# Design review: a nanobody against L-rhamnose mutarotase

The starting design is a nanobody that sits against a mostly helical patch of L-rhamnose mutarotase from Actinomycetota, using all three CDR loops and part of its framework. Every structure here is modelled, and every verdict on binding is computed from those models rather than measured.

Target: MRVALHTRLKPGKEAEYERVHAVIPPELDVVLRRAGVSSWRIWRDGLDLFHVVEVEDYAAMRAALREDPANVRWQSRMAELLDVPDDYSGTDTGLDLVWELP

Starting design: EVQLVESGGGLVQAGGSLRLFCAASGFTVSDALIAWLRQAPGKRREWVALIYPDGDIYYAKSVKDRFTISRDNAKNTVSLQMNSLKPEDTAIYFCAKSDGGYDVDDYSWGQGTQVTVSS

Backbone model:
Amino acid sequence: MRVALHTRLKPGKEAEYERVHAVIPPELDVVLRRAGVSSWRIWRDGLDLFHVVEVEDYAAMRAALREDPANVRWQSRMAELLDVPDDYSGTDTGLDLVWELP
Amino acid sequence: EVQLVESGGGLVQAGGSLRLFCAASGFTVSDALIAWLRQAPGKRREWVALIYPDGDIYYAKSVKDRFTISRDNAKNTVSLQMNSLKPEDTAIYFCAKSDGGYDVDDYSWGQGTQVTVSS
């Protein structure tokens, strides 16, 4: 399934966000793939971040990662950069799909 | 002091093999999560192989079945056997130790070794 997300940076964190995403921790990459993620892309426009996630089951992925030590550490790092942090405890379903050209 | 030193890089023809070595000091390789990563010119750094303290091993899809990570506890080294090399494998290869960090800034990094695969 494909999920679109929106997140927002704290002011002044743009360069640091891009730097820490130059390569994510390999152990986080492993657990993302084992949780069914095949692709994750992030675009930035100012403080706004737009994500497209290709995943087998987004809700199951969030449940599997919520207490994973690699993701917990990574989300703690992201909480320093993001306006609204995500600890994977909520029922996020992503952005509503408005239109698609098949 | 934690140090990692890569060696074994060089020039090789496509289809050839190379073995990289990561010599560790200041810690025991079997107690640590060790990764091999690479960075090709103009591309993002990417991990290629990962070995956990318990011996679990993971490979990136692009290198699976061609690369083999292993540890030599007596020499305190981690190695990467690279077979069936392709021009796309041309990169600087780094070994890195995870320190339980929040991002890769918390890793201990080697200086890297150049691998060049000619067509």
């Amino acid at each position: 399934m494909r999920v679109a997300l929106h997140t927002r940076l704290k002011p002044g964190k743009e360069a640091e966000y891009e730097r820490v995403h130059a390569v994510i921790p390999p152990e986080l990459d492993v657990v993302l793939r084992r949780a069914g993620v095949s692709s994750w892309r992030i675009w930035r426009d100012g403080l706004d971040l737009f994500h497209v996630v290709e995943v087998e089951d987004y809700a199951a992925m969030r449940a599997a990662l919520r207490e994973d030590p690699a993701n917990v550490r990574w989300q703690s790092r992201m909480a320093e950069l993001l306006d609204v942090p995500d600890d994977y405890s909520g029922t996020d379903t992503g952005l509503d799909l408005v239109w698609e050209l098949p | 002091e934690v140090q990692l030193v890569e060696s074994g890089g060089g020039l090789v023809q496509a289809g050839g093999s190379l073995r990289l070595f990561c010599a560790a000091s200041g810690f025991t390789v079997s107690d640590a999560l060790i990764a091999w990563l690479r960075q090709a010119p103009g591309k993002r750094r990417e991990w290629v192989a990962l070995i956990y303290p318990d011996g679990d091993i993971y490979y990136a899809k692009s290198v699976k079945d061609r690369f083999t990570i292993s540890r030599d506890n007596a020499k305190n080294t981690v190695s990467l056997q690279m077979n069936s090399l392709k021009p796309e494998d041309t990169a600087i290869y780094f070994c890195a130790k995870s320190d339980g960090g929040y991002d890769v800034d918390d890793y201990s990094w080697g200086q890297g070794t150049q691998v060049t695969v000619s067509s």

Numbering runs sequentially along each chain and follows no antibody scheme. The binder's Ala35, Trp47, Leu50 and Tyr107 gather around target Pro26, while its Ser98 and Tyr107 hydrogen-bond to target Glu27. CDR3 also reaches target Arg19, Arg73 and Arg77. Each step modifies the incumbent, the best design so far.

## Step 1: Leu50Trp and Asp105Gln

The binder's Leu50, in CDR2, rests against target Pro26, and its Asp105, in CDR3, forms a salt bridge with target Arg19. With tryptophan and glutamine in their places, predicted binding is far weaker. No reliable pose emerges. The indole may be too large for the space, but the two replacements cannot be judged separately.

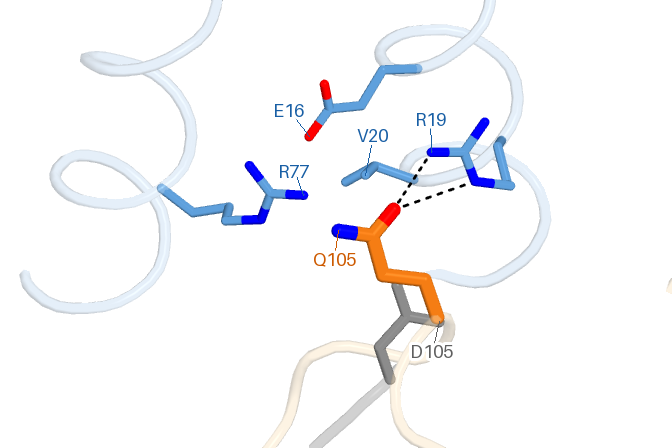
Asp105Gln with target Glu16, Arg19, Val20 and Arg77; close-ups show the old side chain in gray, the new in orange and target residues in blue. Only one of the repeated predictions is pictured each time, with dashes for its possible hydrogen bonds; some don't hold up in repeat predictions, and the text doesn't count them.

## Step 2: Tyr102Gly

Glycine removes a CDR3 ring that lies against target Arg73, Ser76 and Arg77. Predicted affinity rises, and this variant becomes the incumbent. Gly102 only grazes the target, while binder Leu50 gains contact with target Glu27. A smaller, more flexible residue may let the loop settle more comfortably.

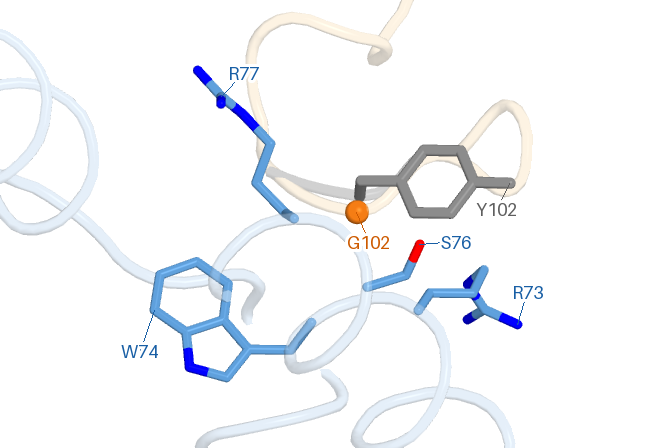
Tyr102Gly with target Arg73, Trp74, Ser76 and Arg77.

## Step 3: Gly102Leu and Asp105Glu

Leucine adds bulk where Gly102 skims target Pro25, Arg73, Trp74 and Arg77, and glutamate lengthens the acid paired with target Arg19. The variant underperforms in silico. Leu102 lies against target Arg73 and Arg77, and Glu105 keeps the salt bridge. Renewed bulk at 102 is a plausible cause, echoing the tyrosine, although the longer acid could contribute.

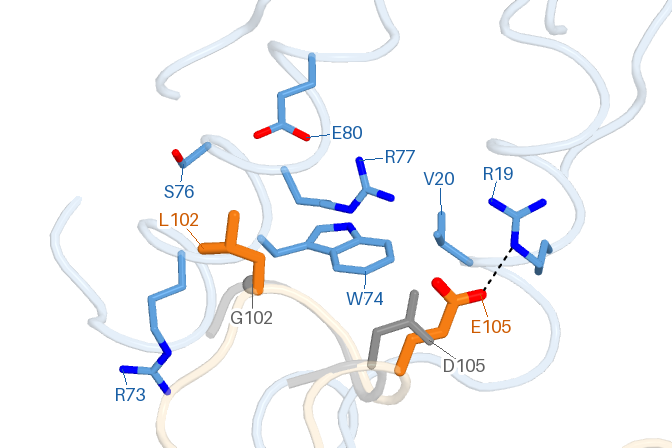
Gly102Leu and Asp105Glu with nearby target residues, including Arg19, Arg73 and Arg77.

## Step 4: Gly102Asp and Asp105Pro

The same lightly engaged glycine becomes an acid, and proline replaces the aspartate bridging to target Arg19. The modelled interaction gets much weaker. Asp102 hardly reaches target Arg73, and Pro105 leans on target Arg19, which now pairs with binder Asp106. Binder Leu50 loses contact with target Glu27, as does binder Asp103 with target Trp74. Both replacements restrict the backbone, so either might distort CDR3.

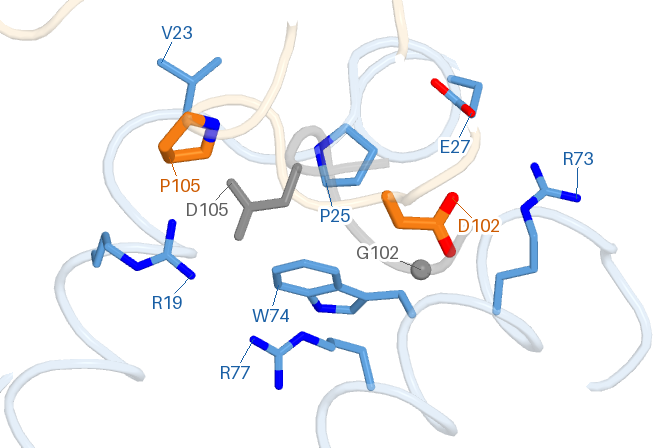
Gly102Asp and Asp105Pro with nearby target residues, including Arg19, Arg73 and Trp74.

## Step 5: Tyr58Ile and Ser98Asp

In CDR2, Tyr58 covers target Val30 and Arg34 and hydrogen-bonds to the latter; in CDR3, Ser98 bonds to target Glu27. Replacing both is predicted to weaken binding greatly. Ile58 retains only target Val30, Asp98 puts a negative charge beside target Glu27, and binder Tyr107 loses its bond to that glutamate. Repulsion is a likely contributor, though this pair does not isolate it.

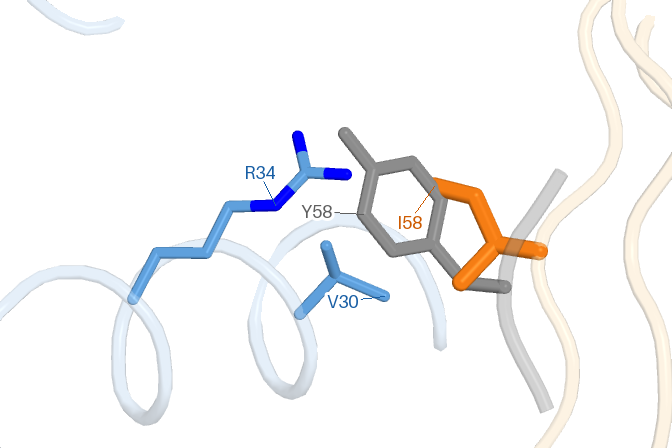
Tyr58Ile with target Val30 and Arg34.

## Step 6: Leu33His and Tyr58Gly

Histidine replaces the CDR1 leucine touching target Glu27, and glycine removes the ring over target Val30 and Arg34. The pair outperforms the incumbent in silico and is carried forward.

His33 keeps the contact with target Glu27 and adds a hydrogen bond. Gly58 scarcely meets the target, but its neighbours engage target Arg34, Asp56 through a salt bridge and Ile57 through its backbone. The backbone bond to target Arg73 passes from binder Gly101 to Asp99. A polar partner for the glutamate and a closer approach by CDR2 may both help; neither replacement can be credited alone.

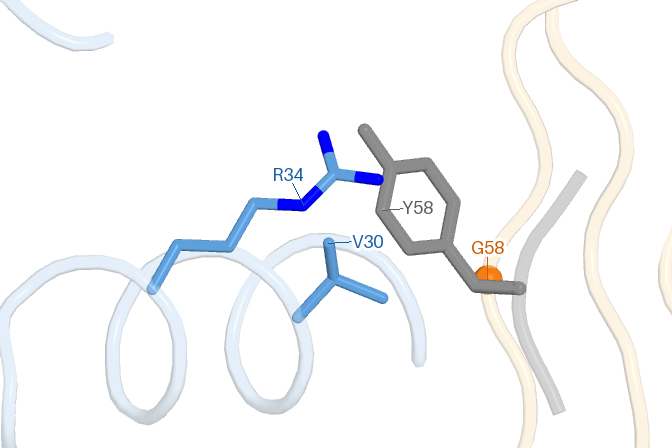
Tyr58Gly with target Val30 and Arg34.

## Step 7: Val104Tyr

Val104 in CDR3 makes a compact nonpolar contact with target Val23. With tyrosine there, predicted affinity falls sharply. The ring spreads along target Val23 through Pro26 and hydrogen-bonds to the backbone of target Ile24, but binder Asp103 loses a salt bridge with target Arg19. Accommodating the ring may displace the loop, costing more than the added contacts return.

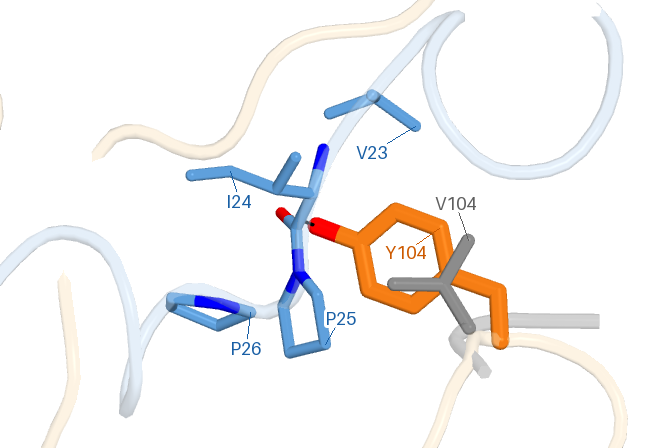
Val104Tyr with target Val23, Ile24, Pro25 and Pro26.

## Step 8: Ser98Asn

An amide replaces the small hydroxyl that bonds to target Glu27. Predicted binding is weaker. Asn98 still makes that hydrogen bond, and binder Asp103 gains contact with target Val20, but binder Asp99 loses its backbone bond to target Arg73. The larger side chain probably nudges the adjoining backbone.

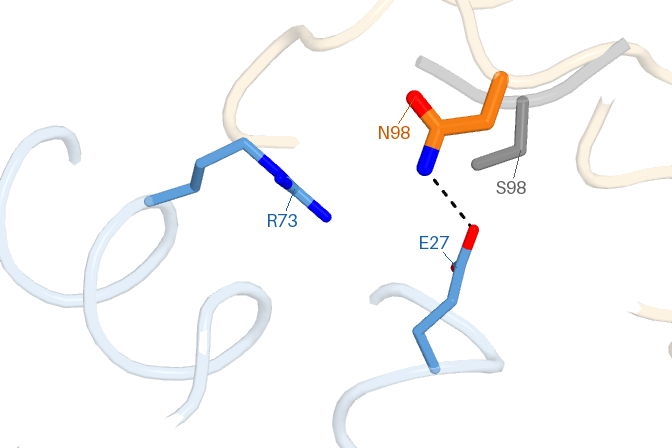
Ser98Asn with target Glu27 and Arg73.

## Step 9: Gly100Asp

Aspartate replaces a CDR3 glycine that only brushes target Glu27, Ala70 and Arg73. Predicted affinity is about the same, so the incumbent stays. The backbone of Asp100 bonds to target Arg73, and that of binder Gly101 to target Glu27. These contacts do not explain why no gain follows.

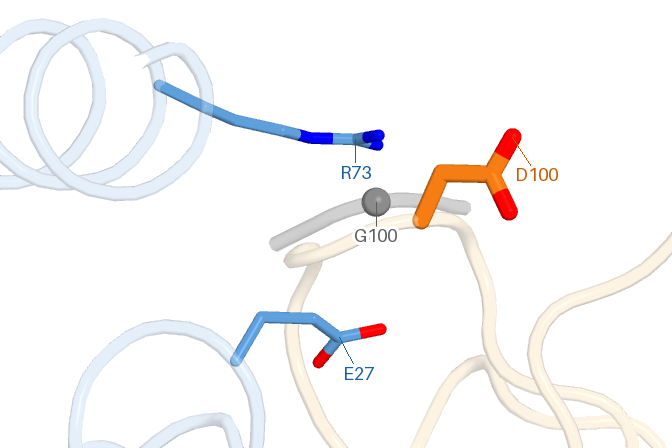
Gly100Asp with target Glu27 and Arg73.

## Step 10: Ser98Gly

This replacement removes the serine side chain bonded to target Glu27. The modelled interaction holds roughly steady, and serine is retained. Gly98 makes minimal contact with the glutamate, while binder Val104 picks up target Pro25. The serine's bond appears dispensable, perhaps because binder His33 and Tyr107 serve the same carboxylate.

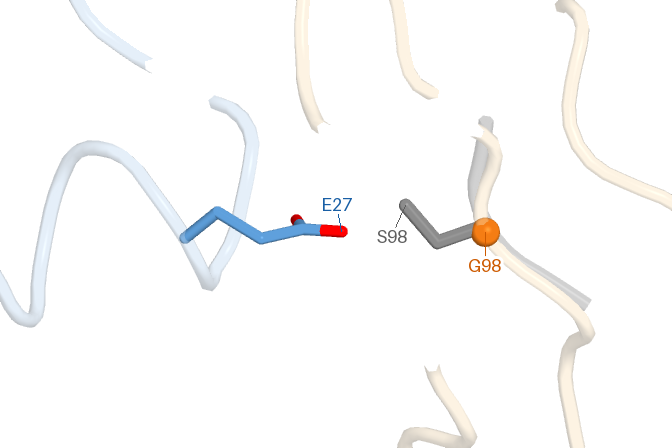
Ser98Gly with target Glu27.

## Step 11: Ser98Lys

A long, positively charged side chain replaces the hydroxyl facing target Glu27. The variant underperforms in silico by a wide margin, and the model cannot place it with confidence. Given that glycine is tolerated and asparagine is disfavored, lack of room probably outweighs any attraction between the charges.

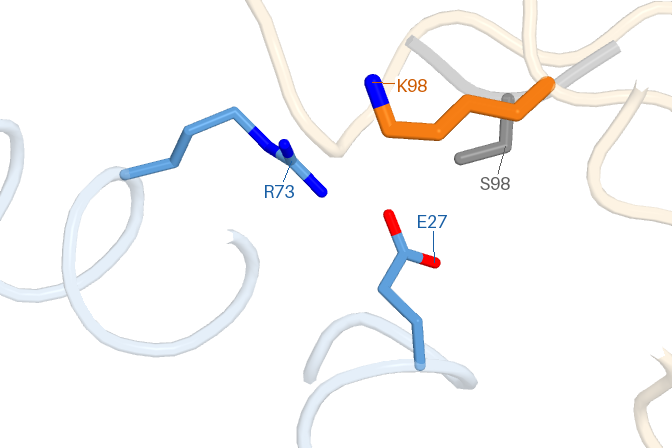
Ser98Lys with target Glu27 and Arg73.

## Step 12: Asp105Ile

The aspartate paired with target Arg19 becomes a branched hydrocarbon. Predicted binding is essentially unchanged, and the incumbent stands. Ile105 rests against the arginine, suggesting that nonpolar contact can substitute for this salt bridge.

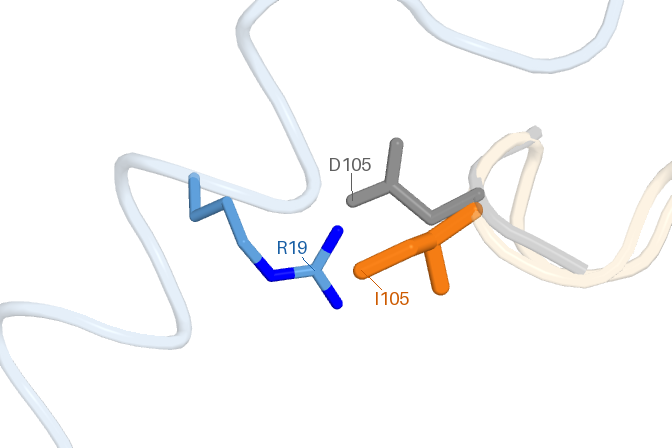
Asp105Ile with target Arg19.

## Step 13: Asp105Tyr

An aromatic ring now replaces the same acidic partner of target Arg19. Predicted affinity falls. Tyr105 also lies against the arginine. Since isoleucine gives up the charge without penalty, the ring's size or shape is the likelier problem.

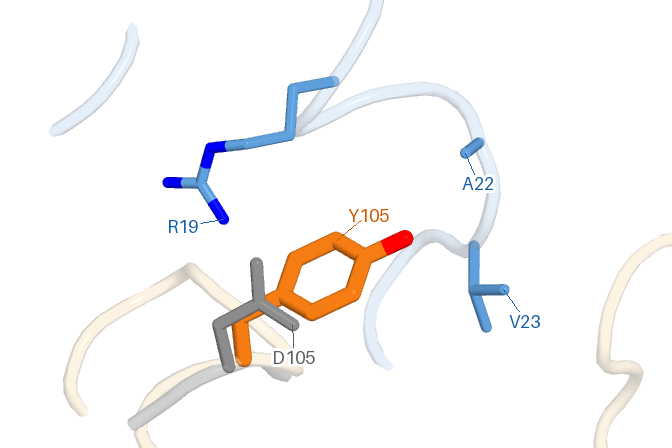
Asp105Tyr with target Arg19, Ala22 and Val23.

## Step 14: Leu50Asn

Binder Leu50 sits against target Pro26 and Glu27. Asparagine, similar in size but polar, is predicted to weaken binding severely, and no dependable pose is found. A proline ring offers an amide no hydrogen-bond partner, so the loss of hydrophobic packing is a reasonable explanation.

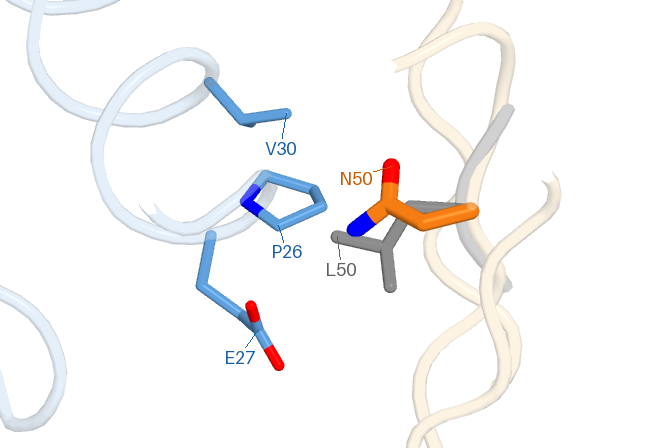
Leu50Asn laid onto the incumbent's pose, with target Pro26, Glu27 and Val30.

## Step 15: Asp99Val

Asp99 in CDR3 holds target Arg73 through both a salt bridge and a backbone hydrogen bond. Valine leaves predicted affinity about level and is not adopted. It preserves the backbone bond and lies along the arginine, which suggests the charge is not essential.

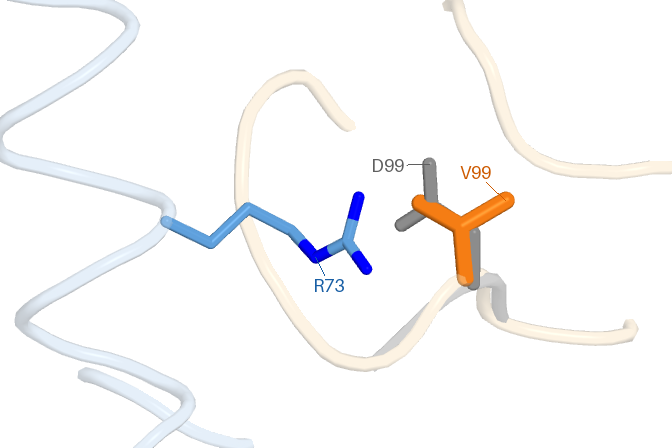
Asp99Val with target Arg73.

## Step 16: Leu50Lys

Lysine takes the place of the leucine touching target Pro26 and Glu27. The modelled interaction gets far weaker, with no trustworthy pose to inspect. Despite the nearby acid, burying a charge against the proline is probably costly, consistent with a preference for leucine's nonpolar surface.

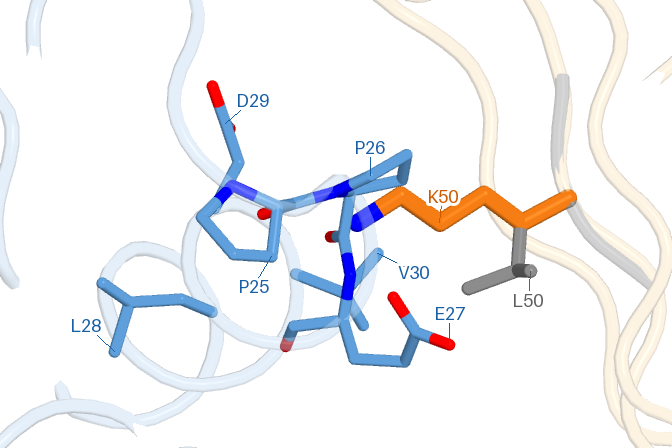
Leu50Lys laid onto the incumbent's pose, with target Pro25 through Val30.

## Step 17: Asp99Glu

Glutamate extends the acid bridging to target Arg73 by one methylene. The variant performs about as well as the incumbent in silico and does not displace it. The backbone bond survives, but the salt bridge is lost, as is binder Tyr107's bond to target Glu27. As with valine, the backbone seems to matter more than the side chain here.

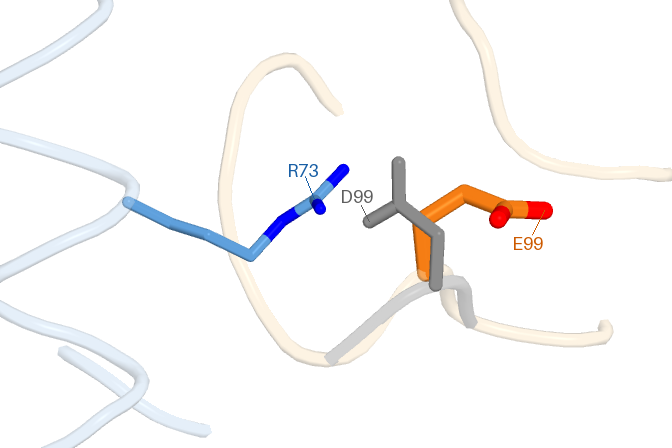
Asp99Glu with target Arg73.

## The final design and what the target wants

The best design is that of step 6, carrying Leu33His, Tyr58Gly and Tyr102Gly. Its modelled interface is confident, and its predicted binding is far stronger than the starting design's.

Final design: EVQLVESGGGLVQAGGSLRLFCAASGFTVSDAHIAWLRQAPGKRREWVALIYPDGDIGYAKSVKDRFTISRDNAKNTVSLQMNSLKPEDTAIYFCAKSDGGGDVDDYSWGQGTQVTVSS

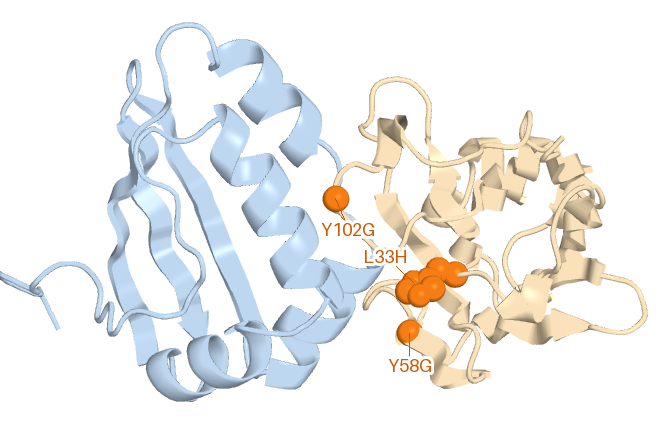
The whole final complex, with the target pale blue, the binder pale orange and side chains that differ from the start as orange spheres.

The predictions favor a nonpolar seat for target Pro26, built from binder Trp47, Leu50 and Tyr107. Of these only Leu50 is varied, and polar or charged replacements there sharply lower predicted affinity. Beside that seat, target Glu27 takes hydrogen bonds from binder His33, Ser98 and Tyr107. Position 98 is best kept small, as serine or glycine.

The target's arginines meet binder acids and backbone: Arg34 pairs with binder Asp56 and Ile57, Arg73 with binder Asp99, and Arg19 and Arg77 with binder Asp103. Glycine at binder position 58 is favored together with His33, although their separate effects are unknown. Binder positions 99 and 105 accept either aspartate or a branched nonpolar residue.

Elsewhere in CDR3, the predictions favor glycine at 102 and a compact valine at 104, and argue against tyrosine at 102, 104 or 105, even where the ring touches more of the target.